Mutating a nanobody against a large polyvalent protein associated domain-containing protein

Target sequence: MSNKKLRIVHYPQIGAKPFEVEAGNLQEARLLYNTLADYDLFHYENRIKPDYANTTVVEEWSEEDKEWVGWSDDKTGIDDINEYFEFIKEEER

Starting nanobody (VHH) sequence: QVQLVESGGGLVQAGGSLRLSCAASGFTGPILTMAWYRQAPGKEREWVAAIEVIRDHTKYADSVKGRFTISRDNAKNTVYLQMNSLKPEDTAVYYCYVRSNGKYWGQGTQVTVSA

Predicted starting complex, target first:
């Protein structure tokens, strides 16, 4: 099994310092990703802030590059964590 | 309106090269991923290569590593797939994929590699 380090990075505005939180596995990463995305949507829908500059991404540590990079599944290329969990759910049937 | 316009497909002999292009336009949010998938007759669509835009990080399926190179033009939201040392097994319809605020697919371009 891959034990790659994972984190969620939330960019509240272009050029702002991102909010980063580590995840212990893909299930935790999905929960954190969705929570932060829902919170962004809440702010937008309630006119607390515009949503245009906000982005939330799942990252993994690349030993090759010695840096954090955008997460994607190495076999399927899926880079959307919710899509990935739907994919593996379909495979188990 | 989002548009993905693919080009560069065709017929080539084994060992030859092709370069695919996909021009992306009409996006209202940031582009996060640009990728190529392919589908051979009677097979499921499979991922070929991707570039993660924020970090400019590339990944490749094992079957194409060392032969294919994905790249993009930072100024034009255009993604390329340079395909070298082509094999008959690479014959497929190649699809451009872009992820932004949604997921978008091109119409596909046929690549045929003859023995």
């Amino acid at each position: 099994m891959s034990n790659k380090k994972l984190r969620i990075v939330h960019y509240p505005q272009i050029g702002a310092k991102p909010f980063e939180v580590e995840a212990g596995n893909l299930q935790e990463a999905r929960l954190l990703y969705n929570t932060l995305a829902d919170y962004d949507l809440f702010h937008y829908e309630n006119r607390i802030k515009p949503d245009y500059a906000n982005t939330t991404v799942v990252e993994e540590w690349s030993e090759e590059d010695k840096e954090w990079v955008g997460w994607s599944d190495d076999k399927t290329g899926i880079d959307d964590i919710n899509e990935y969990f739907e994919f593996i759910k379909e495979e188990e049937r | 309106q989002v548009q993905l316009v693919e080009s560069g497909g065709g017929l080539v002999q084994a060992g030859g090269s092709l370069r695919l292009s996909c021009a992306a336009s009409g996006f209202t949010g940031p582009i996060l991923t640009m990728a190529w998938y392919r589908q051979a007759p009677g097979k499921e669509r499979e991922w070929v290569a991707a570039i993660e835009v924020i970090r400019d990080h590339t990944k490749y399926a094992d079957s194409v590593k060392g032969r294919f190179t994905i790249s993009r033009d930072n100024a034009k939201n255009t993604v390329y797939l340079q395909m070298n040392s082509l094999k008959p097994e690479d014959t497929a319809v190649y699809y451009c994929y872009v992820r932004s605020n949604g997921k978008y697919w091109g119409q596909g371009t046929q690549v045929t590699v003859s023995a």

The site on the target covers strand residues such as Glu59, Glu60 and Glu67 to Gly70, loop residues including Asp65 and the stretch from Asp74 to Asp80, and Glu83 in a helix. It is largely acidic, with Lys4 and Arg7 among its few basic residues. Numbering runs sequentially along each chain and follows no antibody scheme. All structures and binding outcomes here are computational estimates, and none has been measured.

Step 1 mutates arginine 99 to glycine in the binder's CDR3. The model suggests that this leaves affinity for the target lower than in the starting design. Arg99 lies against the target's Asp79 and forms a salt bridge with it. Glycine has no side chain to do either job, and the variant cannot be placed on the target with confidence. The starting design remains the running best.

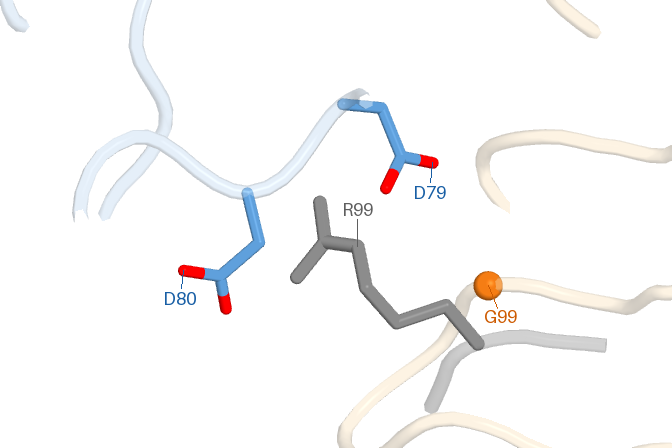
Arginine 99 to glycine near the target's Asp79 and Asp80, with the old side chain gray, the new one orange and target residues blue. Here and below, any dashes link polar atoms that lie close in one sampled model; the text goes by what most predictions agree on, which may be fewer bonds.

Step 2 mutates histidine 57 to valine in CDR2. What this does, basically, is reduce predicted binding. The histidine donates a hydrogen bond to the target's Asp65 while resting on its Val69. Valine is hydrophobic but short and has no polar group for the aspartate, which may be why no reliable pose emerges.

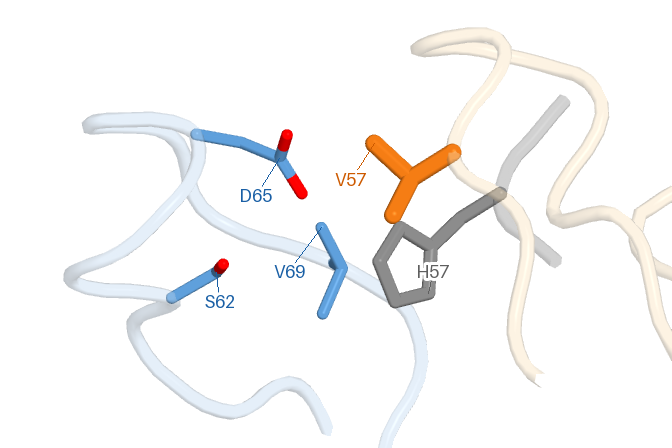
Histidine 57 to valine, with the target's Ser62, Asp65 and Val69.

Step 3 mutates lysine 59 to asparagine, also in CDR2. Bottom line: poorer computed binding. Although it sits near the target's like-charged Lys4, the lysine bridges to Glu60 and Asp74 and hydrogen bonds to both the side chain and backbone of Ser72. Asparagine probably lacks the reach and charge to maintain that network, and the variant's placement is uncertain.

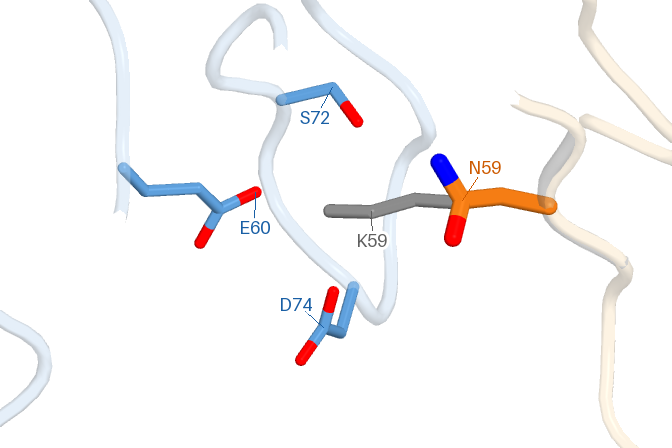
Lysine 59 to asparagine, laid onto the earlier design's pose beside the target's Glu60, Ser72 and Asp74.

Step 4 makes two CDR2 mutations, glutamate 52 to tyrosine and arginine 55 to methionine. The model suggests that the pair lowers affinity. Glu52 rests on the target's Gly70, while Arg55 pairs with its Glu59, hydrogen bonds to the Trp68 backbone and leans on Val69. Tyrosine adds bulk and methionine removes a charge, but the pose is unreliable and the two effects cannot be separated.

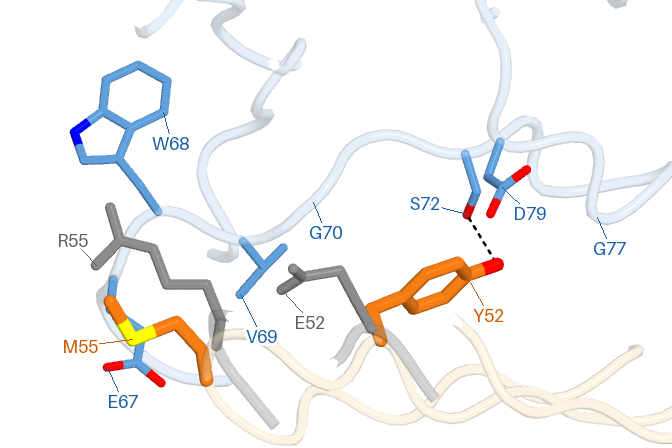
Glutamate 52 to tyrosine and arginine 55 to methionine, with target residues including Glu67, Trp68, Val69 and Gly70.

Step 5 mutates glutamate 52 to glutamine. The effect is to boost predicted binding, and this becomes the running best. Glutamine keeps the contact with the target's Gly70 and adds a hydrogen bond to its backbone. The binder's Lys59 also bonds to that backbone now, moving away from the target's Lys4 and giving up Asp74 and the Ser72 backbone. A better polar fit along the strand may contribute, though several contacts change at once.

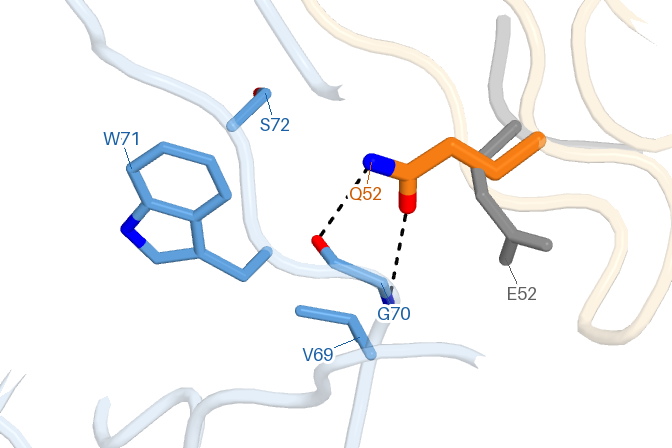
Glutamate 52 to glutamine, beside the target's Val69, Gly70, Trp71 and Ser72.

Step 6 mutates threonine 33 to asparagine in the binder's CDR1. Bottom line: improved binding in the model, so Asn33 joins Gln52 in the running best. Both residues hydrogen bond to the target's Asp79, and asparagine actually loses the threonine's packing there. Elsewhere, the binder's Arg55 settles against Glu67, Lys59 returns to the Ser72 backbone near Lys4, and both hydrogen bonds to the Gly70 backbone disappear. These exchanges do not clearly explain the gain.

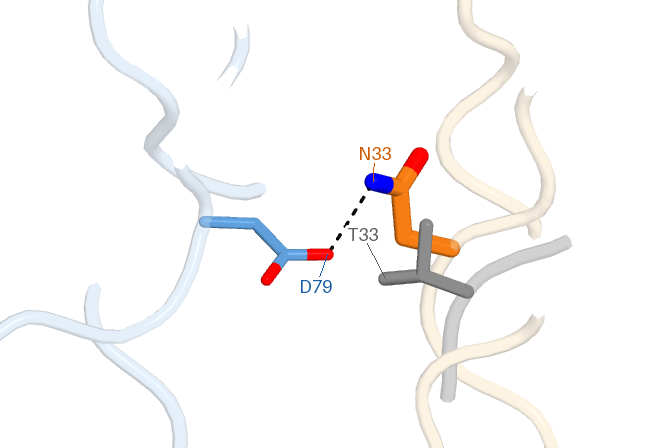
Threonine 33 to asparagine, next to the target's Asp79.

Step 7 mutates lysine 103 to asparagine in CDR3. The model suggests that affinity stays about where it was, and the running best keeps its lysine. Salt bridges to the target's Asp80 and Glu83 give way to a hydrogen bond with Glu83. The binder's framework Tyr37 picks up the backbone of the target's Thr76 and Gly77, and Gln52 regains its bond to Gly70, while Arg55 and Tyr97 lose some packing. The new bonds may offset the lost charge.

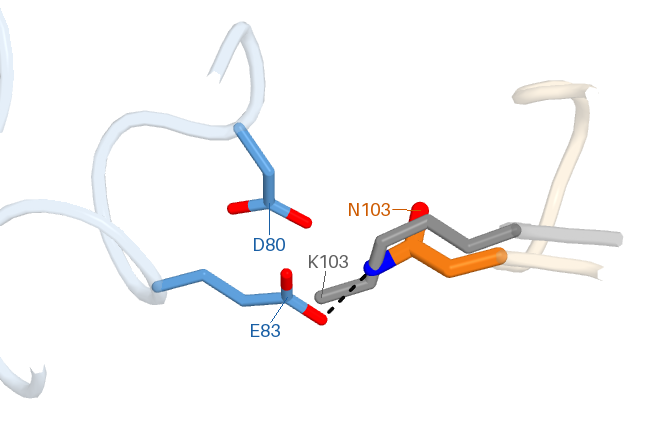
Lysine 103 to asparagine, with the target's Asp80 and Glu83.

Step 8 mutates arginine 55 to leucine. What this does is weaken predicted binding. In the running best, the arginine lies along the target's Glu67, forms a salt bridge with it and hydrogen bonds to the Trp68 backbone. Leucine only grazes Glu67 and Val69, suggesting that hydrophobic bulk is a poor substitute for a long, charged donor here.

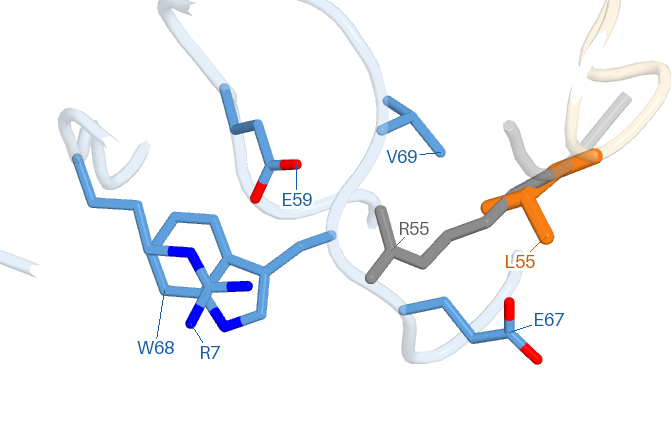
Arginine 55 to leucine, among the target's Arg7, Glu59, Glu67, Trp68 and Val69.

Step 9 mutates proline 30 to asparagine in CDR1. The result is poorer computed binding. Proline only brushes the target's Thr55, and asparagine finds no lasting partner. Farther off, the binder's Tyr97 loses its hold on the target's Asp79 and Arg55 stops packing against Glu67, although Gln52 bonds to Gly70 again. The cost seems indirect, since position 30 itself has little contact to lose.

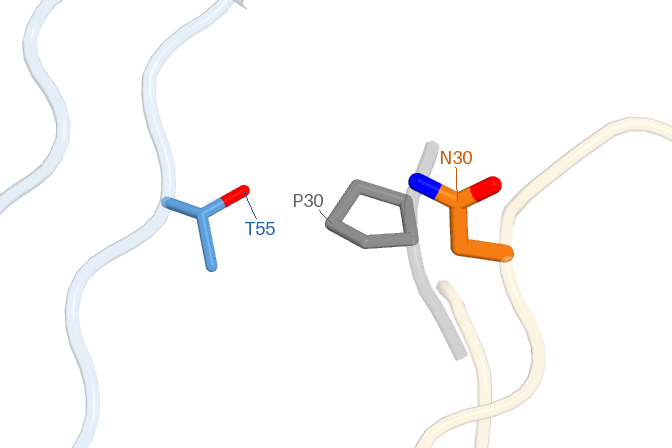
Proline 30 to asparagine, near the target's Thr55.

Step 10 mutates histidine 57 to glutamate. The model suggests that this leaves affinity far lower than before. A hydrogen bond donor to the target's Asp65 is replaced by a carboxylate, with the target's Glu64 also nearby. Repulsion is plausible, as is the loss of the ring on Val69, but there is no dependable pose in which to check either.

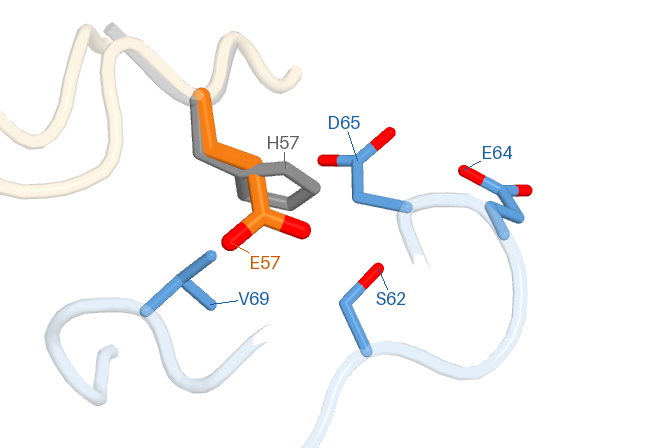
Histidine 57 to glutamate, laid onto the earlier design's pose near the target's Ser62, Glu64, Asp65 and Val69.

Step 11 mutates tyrosine 97 to phenylalanine in CDR3. What removing this one hydroxyl does, basically, is reduce predicted binding. Tyr97 hydrogen bonds to the target's Asp79 and packs against it, whereas phenylalanine holds no consistent contact. The binder's Asn33 also lets go of Asp79, and gains at Gln52 and Lys103 do not compensate. The hydroxyl appears to help organize the group of donors around that aspartate.

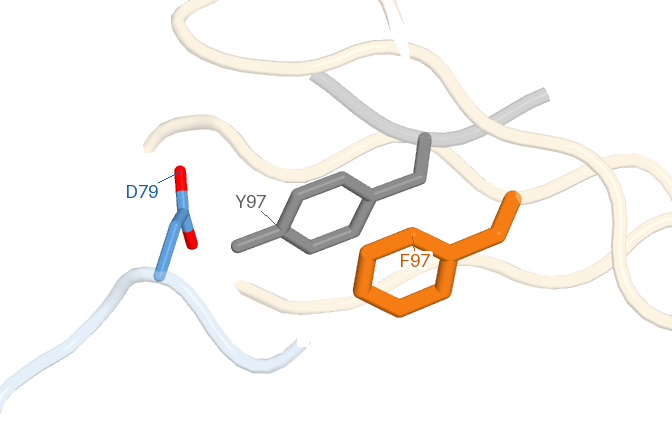
Tyrosine 97 to phenylalanine, beside the target's Asp79.

Step 12 mutates histidine 57 to glutamine. Bottom line: much poorer binding in the model, with no trustworthy pose. Glutamine is neutral and could in principle donate to the target's Asp65, so charge repulsion cannot account for every loss at this position. Taken with valine and glutamate, it suggests that the site favors a flat ring that can bond to Asp65 and cover Val69 at the same time.

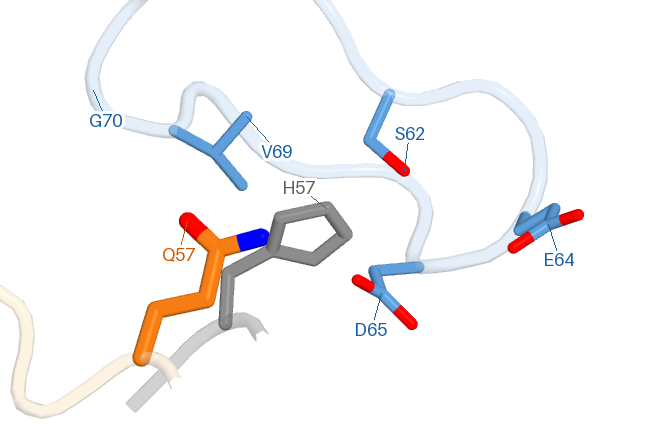
Histidine 57 to glutamine, with the target's Ser62, Glu64, Asp65, Val69 and Gly70.

Step 13 mutates tyrosine 97 to glycine. The model suggests a large drop in affinity. Both the hydroxyl and the ring that meet the target's Asp79 are gone, and the complex is no longer confidently placed. Since phenylalanine costs less, the ring probably has value of its own, perhaps in supporting the binder's structure.

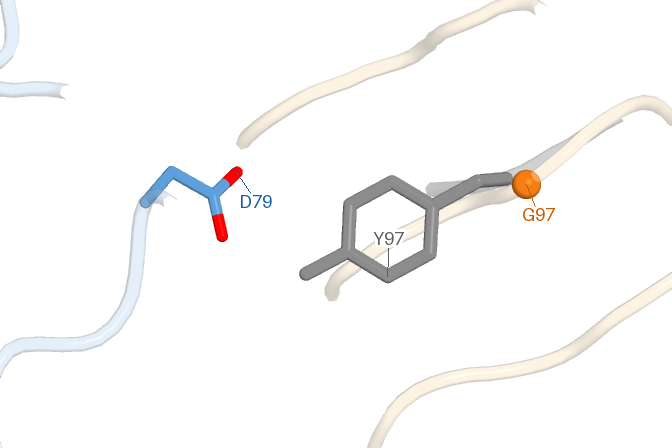
Tyrosine 97 to glycine, beside the target's Asp79.

Step 14 mutates arginine 99 to isoleucine. This sharply reduces predicted binding. In the running best, Arg99 packs against and forms salt bridges with both Asp79 and Asp80, and hydrogen bonds to the Asp79 backbone and the target's Tyr33. Isoleucine, like glycine, yields no convincing pose. Simply filling the space seems insufficient where two carboxylates need a positive partner.

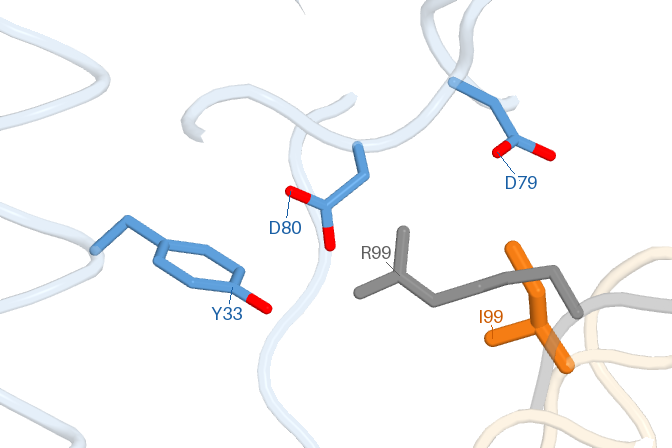
Arginine 99 to isoleucine, with the target's Tyr33, Asp79 and Asp80.

Step 15 mutates proline 30 to glutamine and glutamine 52 to aspartate. Bottom line: improved computed binding, and both mutations enter the running best. Gln30 trades the proline's faint touch on the target's Thr55 for no stable contact. Where Gln52 only rests on Gly70, Asp52 hydrogen bonds to its backbone and packs against Val69. The visible gains are at position 52, but neither mutation is tested alone, so neither can take the credit. An acid is evidently tolerated there, which argues against reading step 5 as simple removal of charge.

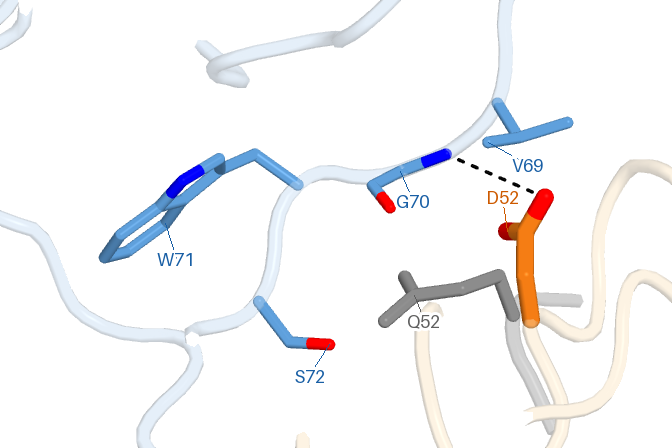
Glutamine 52 to aspartate, beside the target's Val69, Gly70, Trp71 and Ser72.

Step 16 mutates lysine 59 to serine. The model suggests that affinity falls far below that of the running best. Serine is too short to be likely to span the lysine's partners on the target, Glu60, Ser72 and Asp74, and the pose becomes uncertain. As with asparagine, any relief from the nearby Lys4 appears to matter less than the lost network.

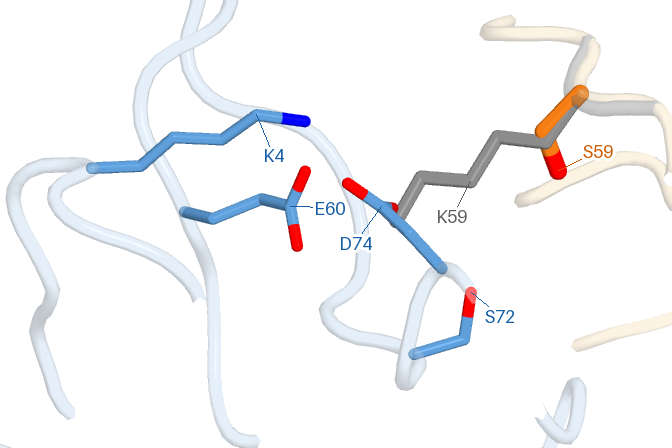
Lysine 59 to serine, laid onto the earlier design's pose among the target's Lys4, Glu60, Ser72 and Asp74.

Step 17 mutates asparagine 33 to arginine and arginine 55 to tyrosine. Together they reduce predicted binding. The binder's Arg33 replaces a hydrogen bond to the target's Asp79 with a salt bridge and packing, and reaches the Gly77 backbone. Tyr55 hydrogen bonds to the target's Glu59 and lies on Glu67 and Val69, but gives up both of the arginine's salt bridges and its bond to Trp68. Asp52 also slips off Val69. The loss fits the other replacements of Arg55, although Arg33 could contribute despite its extra contacts.

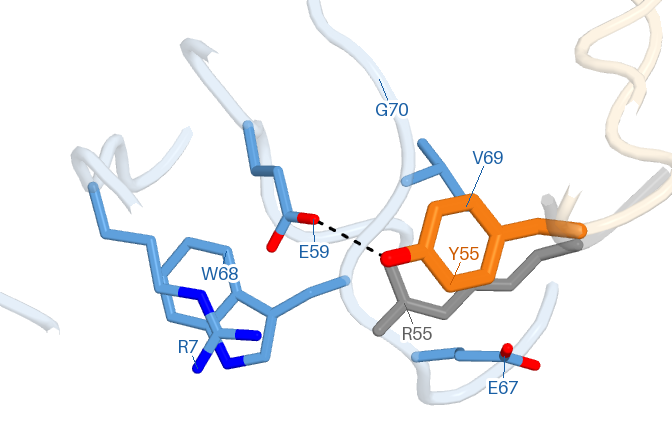
Arginine 55 to tyrosine, with the target's Arg7, Glu59, Glu67, Trp68, Val69 and Gly70.

The best design overall comes from step 15 and differs from the start by proline 30 to glutamine, threonine 33 to asparagine and glutamate 52 to aspartate. It is predicted to bind far better than the starting nanobody, with moderate confidence in the modelled interface.

Final sequence: QVQLVESGGGLVQAGGSLRLSCAASGFTGQILNMAWYRQAPGKEREWVAAIDVIRDHTKYADSVKGRFTISRDNAKNTVYLQMNSLKPEDTAVYYCYVRSNGKYWGQGTQVTVSA

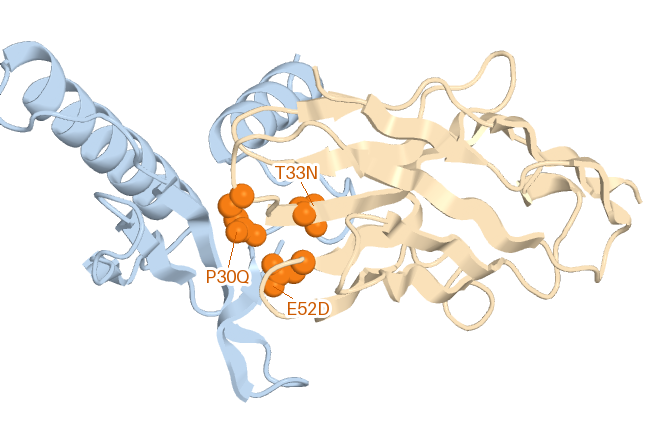
The final complex, with the target pale blue, the binder pale orange and the side chains that differ from the start shown as orange spheres.

The predictions favor a binder that meets this acidic surface with long, positive side chains and well-placed hydrogen bond donors. Around the target's Asp79 and Asp80, that means arginine at binder position 99, tyrosine with its hydroxyl at 97 and asparagine at 33. Along the strands and adjoining loops, they favor Arg55 for the target's Glu59 and Glu67, His57 for Asp65 and Val69, and Lys59 for Glu60, Ser72 and Asp74. Position 52 does well with a modest polar side chain beside Gly70, either glutamine or, in combination with Gln30, aspartate. The binder's Trp47 covers the target loop from Asp74 to Gly77 and Leu32 rests on the target's Val57, though neither is tested by mutation.

The changes to avoid, on these predictions, are neutral replacements at binder positions 55, 59 and 99, loss of the histidine at 57 or the hydroxyl at 97, and asparagine at 30. Not every salt bridge carries equal weight, since Lys103 can become asparagine with little computed effect, while Arg55 and Lys59 remain favored even with a like charge on the target close by.